# Mutations at the interface of a designed nanobody

The target is a phosphomevalonate dehydratase small subunit-like domain-containing protein from Alphaproteobacteria.

Target sequence: MRWQGEVLCEGRAKGEVLRIDAPLSFWGGVDPATSRVVLAGHPQYGVLIKGKIVVLHELIGSSSSSAVLLELIYRDVSPLALILGQRDAILPMGVVVARQMGWSTPPVLLVPDPQFASGVVLSIDRDGGIST

Starting nanobody sequence: EVQLVESGGGLVQAGGFLRLSCELRGSTLSKYYIAWFRQAPGKEREFVAGMMILPYYAEFVKGRFTISRDNAKSTVYLQMSSLKPEDTAIYFCARGESPGVKFAPETFDYWGRGTQVTVSS

This is the structural model for those sequences.
Amino acid sequence: MRWQGEVLCEGRAKGEVLRIDAPLSFWGGVDPATSRVVLAGHPQYGVLIKGKIVVLHELIGSSSSSAVLLELIYRDVSPLALILGQRDAILPMGVVVARQMGWSTPPVLLVPDPQFASGVVLSIDRDGGIST
Amino acid sequence: EVQLVESGGGLVQAGGFLRLSCELRGSTLSKYYIAWFRQAPGKEREFVAGMMILPYYAEFVKGRFTISRDNAKSTVYLQMSSLKPEDTAIYFCARGESPGVKFAPETFDYWGRGTQVTVSS
Repeated sequence: MRWQGEVLCEGRAKGEVLRIDAPLSFWGGVDPATSRVVLAGHPQYGVLIKGKIVVLHELIGSSSSSAVLLELIYRDVSPLALILGQRDAILPMGVVVARQMGWSTPPVLLVPDPQFASGVVLSIDRDGGIST
Repeated sequence: EVQLVESGGGLVQAGGFLRLSCELRGSTLSKYYIAWFRQAPGKEREFVAGMMILPYYAEFVKGRFTISRDNAKSTVYLQMSSLKPEDTAIYFCARGESPGVKFAPETFDYWGRGTQVTVSS
């Protein structure tokens, strides 16, 4: 099956989906040192995001979320890619800054109402093509 | 042995400025989170500002404080402006390997003794 996302940050990725439906802000919800979800009571509490294609169905906006993502990239424990269910300018800025620093960065795509389930393996192309 | 030494506290009038310093001895700043916390009488210790690569601020700061660092001096600064009586507290510097949930104090393993900031009306 194939889908087309809007490219916010280009790149390639192939990996396992981690779907996050419950609201999560990277500021306060993800520990950049461990790459784990740390929001108590969240369905994904304790789950490692490093190396996953993270699908965020609903975003909680916070200016500090971009700094958390930047530090995940710096520590080489970032998601393999991000698929956002809603348009957001804040979280992708962490990738933009990391690219300016010359670091290896994940792609970020916008897919409204994304249907990808955890555990599915996806391939992401630079043009925003997504396939199984 | 890792030690954190705060300085720069004092008495200042509302609207005034202070610059706090935190010197980290026995360690480098690299790859550690350095954070300022404060504790007013009868209140719990609360996060003020912290950094490793980029600065993070508590919501109450609202642009009034700036955290910065000088790697050559192993020193982290808190530049405080537009000070209010509500900012009166002991200010602590801390080092940790992880900020946890929004710079939770529990994740910081080394603490300074604190420096008193008093803002008069």

Every structure and binding outcome described here comes from computation, not from experimental measurement.

## CDR2 at the target helix and CDR3 at the target loops

The first variant carries Y56E in CDR2 (numbered sequentially along the chain) and is predicted to be strongly deleterious relative to the starting design, which remains the reference. Binder Tyr56 lies against target Trp27, Ser64, Ala67, Val68 and Glu71, hydrogen bonding to Glu71 and the Ala67 backbone. Glutamate yields no reliable pose, plausibly because it removes the ring and brings a negative charge toward Glu71.

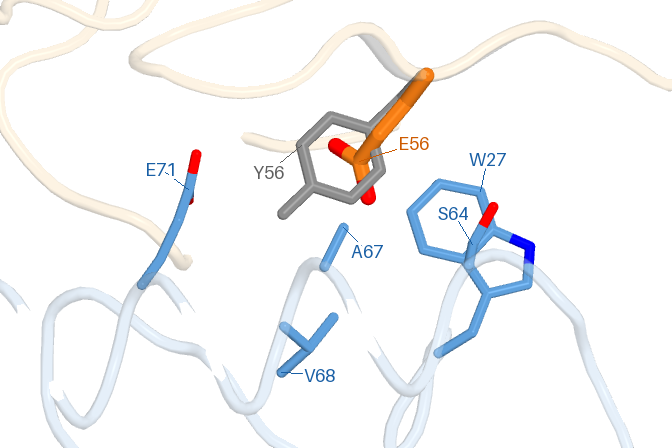
Y56E laid onto the reference pose, with the old side chain gray, the new one orange, and target Trp27, Ser64, Ala67, Val68 and Glu71 blue. Each close-up shows one of several predicted models, with close polar atoms joined by dashes; a bond that most other predictions lack is treated as absent in the text.

S98N, in CDR3, produces a large predicted loss. The serine hydrogen bonds to target Asp31, whereas the asparagine variant cannot be placed with confidence. Asparagine can also donate hydrogen bonds, so its size or geometry may be the difficulty.

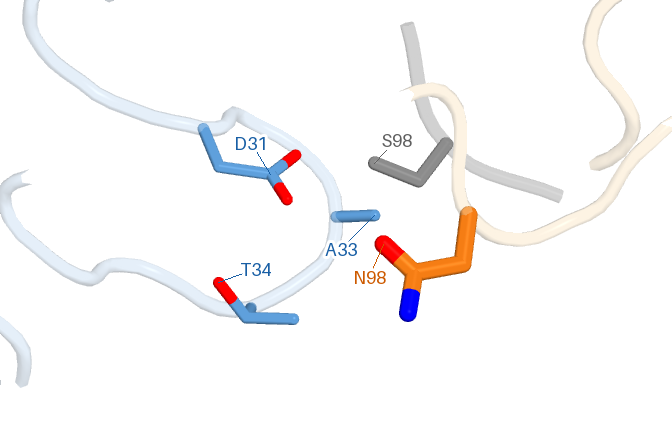
S98N beside target Asp31, Ala33 and Thr34.

Further along CDR3, G100P comes out far behind in the prediction. The glycine only grazes target Asp31 and Val38, yet proline leaves the binding mode uncertain. The loop may depend on glycine's conformational freedom.

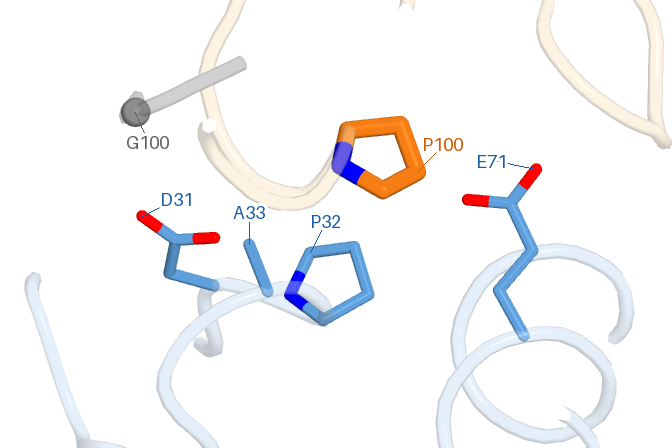
G100P superimposed on the reference pose, with target Asp31, Pro32, Ala33 and Glu71.

G100N is predicted to bind much more weakly, again without a dependable pose. Asparagine lacks proline's restrictive ring, so the shared result suggests either little room for a side chain or a backbone conformation best suited to glycine.

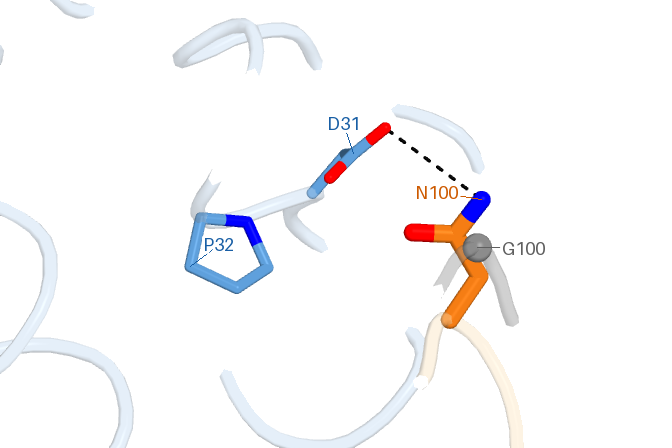
G100N near target Asp31 and Pro32.

The adjacent mutation V101A is predicted to be beneficial and enters the reference. Alanine gives up most of valine's packing against target Gly28 and Val38, but binder Pro99 now rests against target Asp31, and the binder's Gly100 backbone hydrogen bonds to that aspartate. The smaller side chain may let CDR3 settle differently.

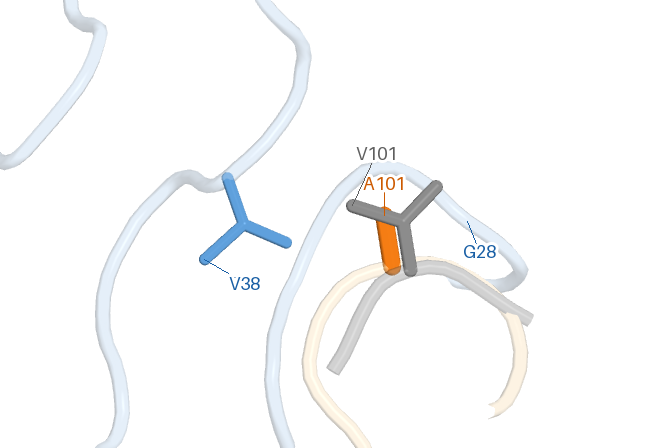
V101A with target Gly28 and Val38.

## CDR2 around target Glu71

L54F is predicted to be neutral, and the reference keeps leucine. The leucine contacts Ala67 and Leu70 on the target helix, while phenylalanine meets target Leu70, Glu71 and Trp103, and binder Tyr33 gains a hydrogen bond to target Arg75. One hydrophobic arrangement appears to substitute for another.

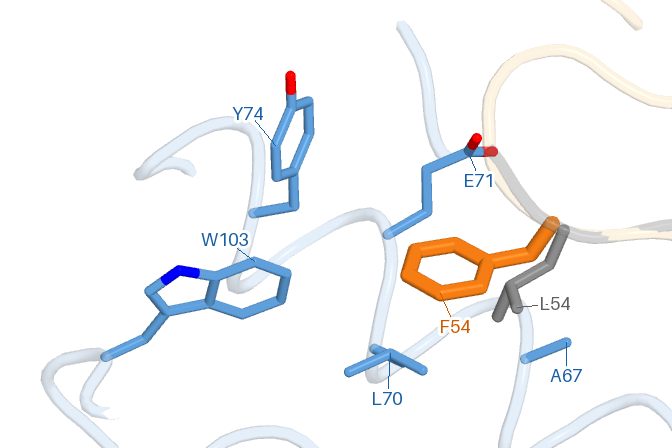
L54F among target Ala67, Leu70, Glu71, Tyr74 and Trp103.

A large predicted loss follows from Y56W, for which no trustworthy pose emerges. Tryptophan is aromatic but bulkier, and it lacks the hydroxyl with which tyrosine can bond to target Ala67 and Glu71. Aromatic character alone seems insufficient.

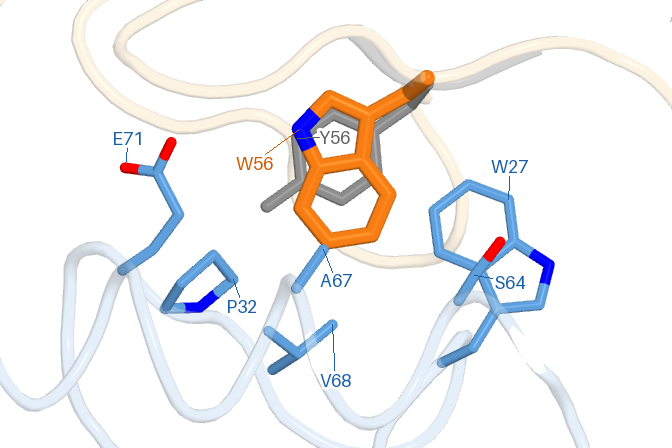
Y56W with target Trp27, Pro32, Ser64, Ala67, Val68 and Glu71.

The I53L variant comes out ahead in the prediction and becomes the reference, retaining V101A. Leucine preserves the backbone hydrogen bond to target Glu71 and the packing against Glu71 and Tyr74, and it also reaches target Trp103. Because the side chains are isomers, the benefit probably reflects shape, with leucine branching farther from the backbone.

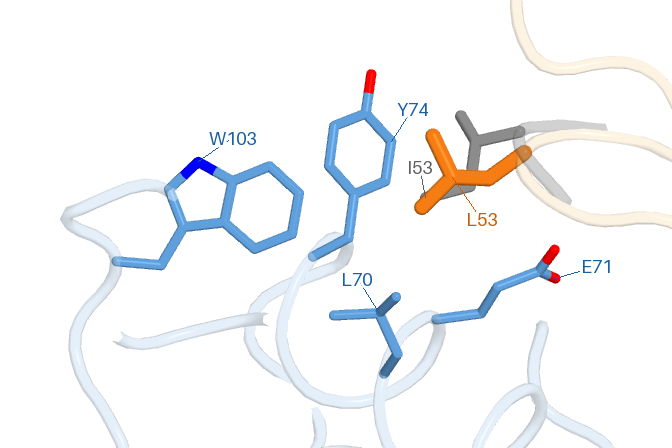
I53L beside target Leu70, Glu71, Tyr74 and Trp103.

## The surface around target Trp27 and Pro32

K102G, in CDR3, is predicted to be strongly deleterious. Lysine lies along target Trp27 and Gly28, which glycine scarcely reaches, and binder Tyr33 also loses contact with target Pro32. The lysine's long hydrocarbon segment probably supplies useful packing surface.

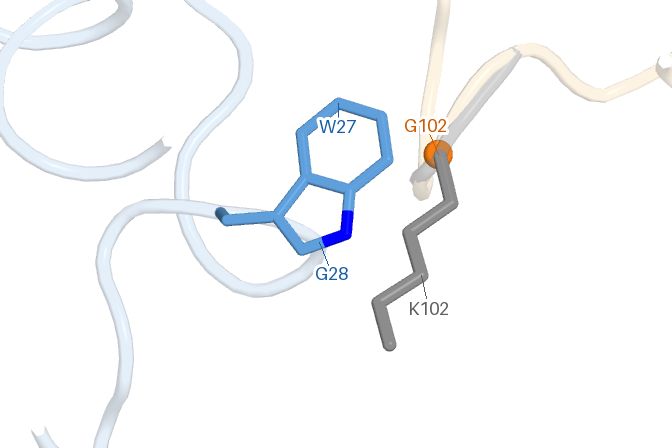
K102G with target Trp27 and Gly28.

With Y56S, the nanobody is predicted to bind more weakly. Serine still touches target Trp27 but surrenders tyrosine's packing and hydrogen bonds on the helix. Other contacts rearrange: target Arg75, for example, bonds to binder Tyr33 instead of the binder's Lys31 backbone. These adjustments apparently do not compensate for the missing tyrosine.

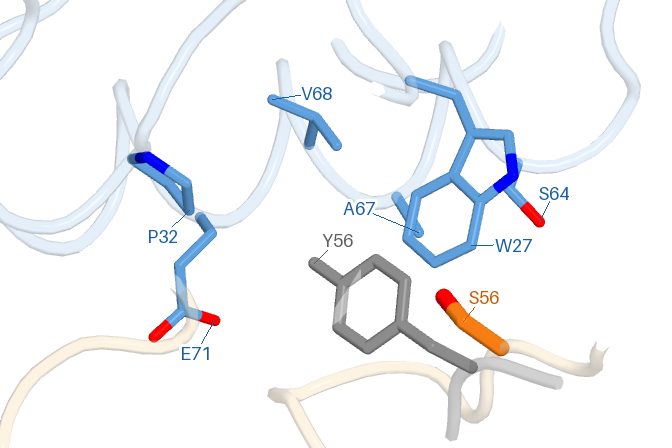
Y56S among target Trp27, Pro32, Ser64, Ala67, Val68 and Glu71.

In CDR3, P99I gives a predicted gain and joins I53L and V101A in the reference. Proline rests against target Asp31 and Pro32; isoleucine keeps the Pro32 contact and forms a backbone hydrogen bond to Asp31. Replacing proline frees a backbone NH, which may outweigh losing the bond from binder Ser98 to Asp31 and the remaining packing of binder Ala101 against target Val38.

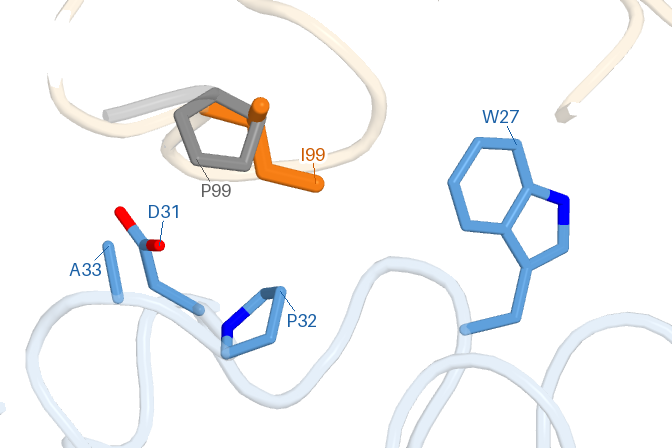
P99I near target Trp27, Asp31, Pro32 and Ala33.

I99E falls far behind the new reference in the prediction, and its pose is unresolved. Glutamate would replace hydrophobic contact with target Pro32 by a carboxylate near target Asp31, making charge repulsion a plausible contributor.

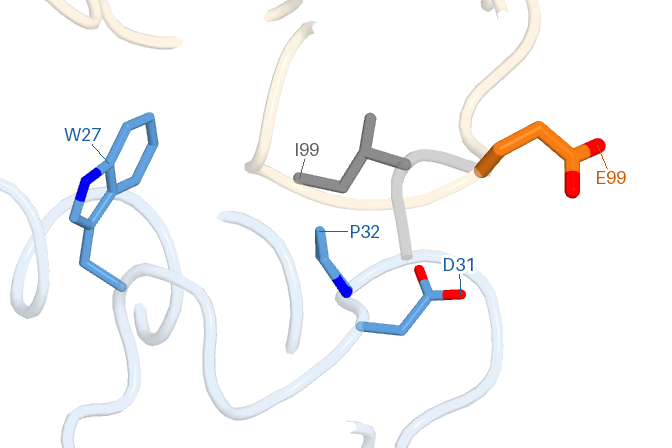
I99E with target Trp27, Asp31 and Pro32.

K102Q is predicted to be deleterious. Like lysine, glutamine lies against target Trp27 and Gly28, so local contacts do not explain the result, although binder Lys31 loses its packing against target Tyr74. Lysine's length or positive charge may matter.

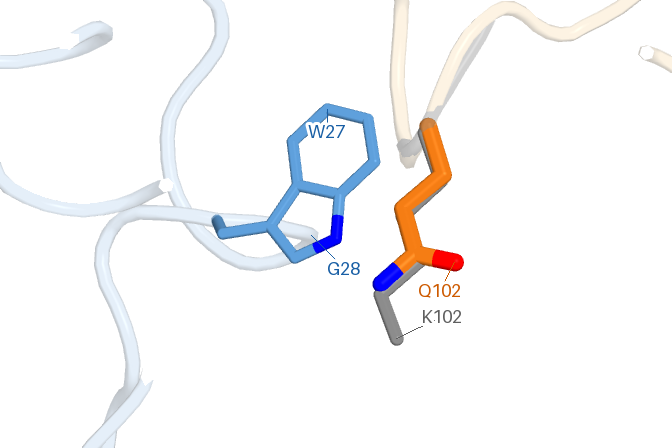
K102Q beside target Trp27 and Gly28.

K102G, now introduced alongside Ile99, brings a predicted loss, though a less severe one than before. Contact with target Trp27 and Gly28 again nearly vanishes, and binder Lys31 no longer rests against target Tyr74. The preference for lysine thus holds in both backgrounds.

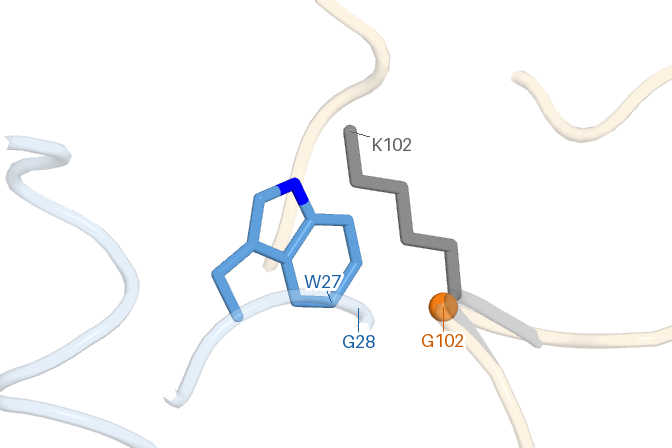
K102G shown against target Trp27 and Gly28.

## Helix-facing and loop-facing side chains

The CDR2 variant L54E is predicted to bind far more weakly. In the reference, leucine contacts target Ala67 and Leu70, and its backbone bonds to Glu71. The variant adopts a different pose, in which glutamate merely brushes target Asp76. Given the tolerance for phenylalanine, this patch appears to accept varied hydrophobic shapes but not a negative charge.

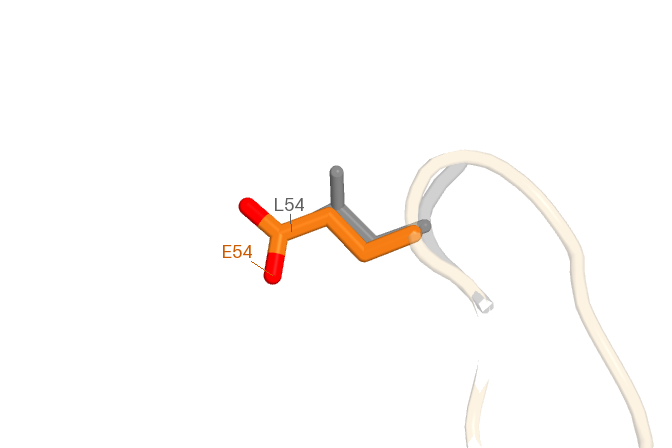
L54E with the old binder laid onto the new pose, where no target residue is close enough to be drawn.

A101Y, in CDR3, comes out level in the prediction and is not retained. Alanine only skims target Gly28 and Val38, whereas tyrosine sits against Gly28 and Leu39. The position evidently has room, so the earlier benefit of alanine may reflect removal of valine's β-branching more than small size.

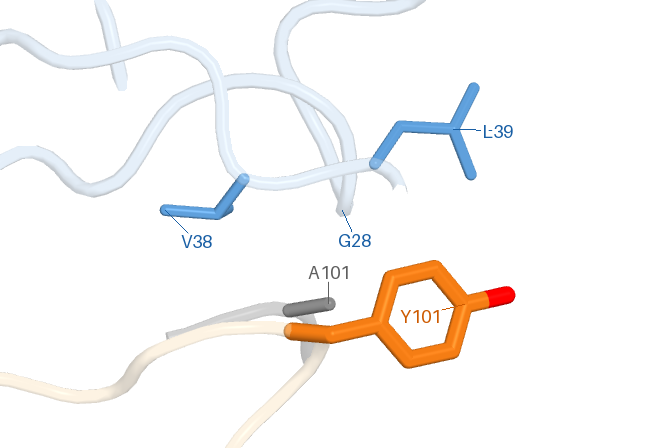
A101Y with target Gly28, Val38 and Leu39.

Y56H incurs a large predicted loss. Histidine retains contact with target Trp27 and Ala67 and a hydrogen bond to Glu71, but loses the packing against Val68 and Glu71 and the bond to the Ala67 backbone. The pose shifts, and binder Leu53 loses its backbone bond to Glu71. The shorter side chain seemingly cannot span the site as tyrosine does.

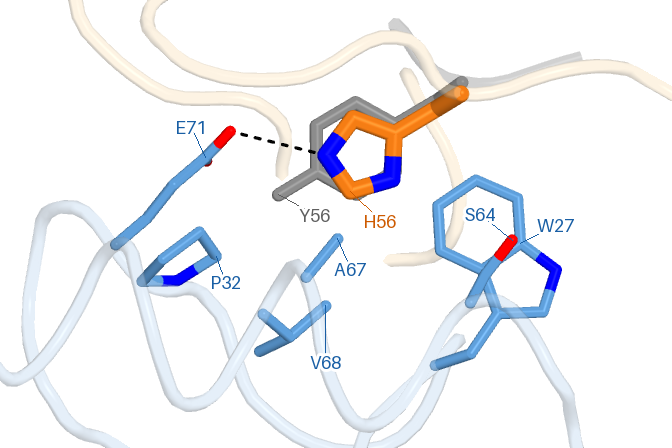
Y56H among target Trp27, Pro32, Ser64, Ala67, Val68 and Glu71.

I99Y is predicted to be strongly deleterious. Tyrosine keeps contact with target Pro32 and adds Trp27, but the backbone bond to Asp31 disappears. Although binder Tyr33 gains contact with target Arg75, binder framework residue Phe47 loses Trp27, and binder Tyr56 loses its bond to target Ala67. The added ring may crowd neighbouring interactions.

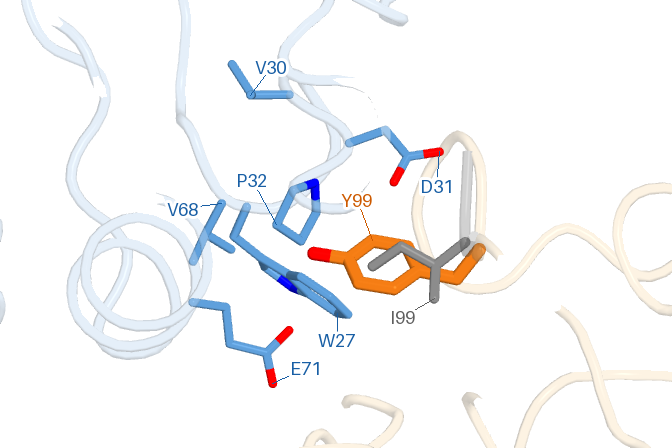
I99Y with target Trp27, Val30, Asp31, Pro32, Val68 and Glu71.

## The interface as a whole

The best design combines I53L, P99I and V101A. It has a confidently modelled interface and is predicted to bind much more tightly than the starting nanobody.

Final sequence: EVQLVESGGGLVQAGGFLRLSCELRGSTLSKYYIAWFRQAPGKEREFVAGMMLLPYYAEFVKGRFTISRDNAKSTVYLQMSSLKPEDTAIYFCARGESIGAKFAPETFDYWGRGTQVTVSS

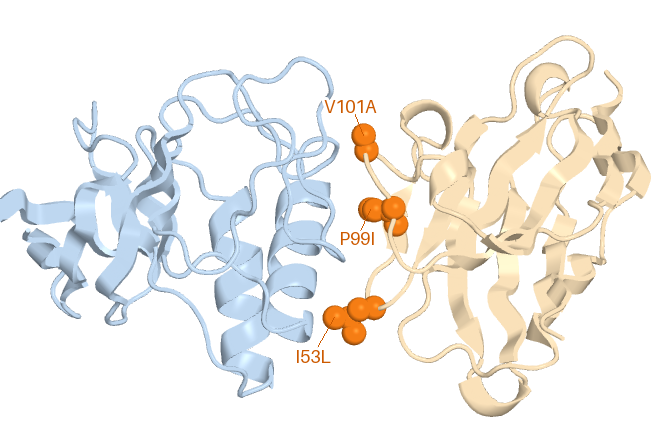
The final complex, with the target pale blue, the binder pale orange, and the side chains changed by I53L, P99I and V101A as orange spheres.

Against the target helix, the predictions favor tyrosine at binder position 56, bridging to target Trp27 while hydrogen bonding to Ala67 and Glu71. Beside it they favor hydrophobic residues: leucine at 53, reaching target Trp103, and leucine or phenylalanine at 54. Target Glu71 is the polar centre, also bonded by binder Tyr33 and the CDR2 backbone.

Against the target loops, the predictions favor binder Ile99 and Gly100, whose backbones engage target Asp31, and binder Lys102, which joins Phe47 and Phe103 around target Trp27. Serine is preferred to asparagine at binder position 98, while 101 accepts alanine or tyrosine. The binder changes they disfavor are glutamate at 54, 56 or 99, a bulky ring at 99, and every tested replacement of Tyr56, Gly100 or Lys102.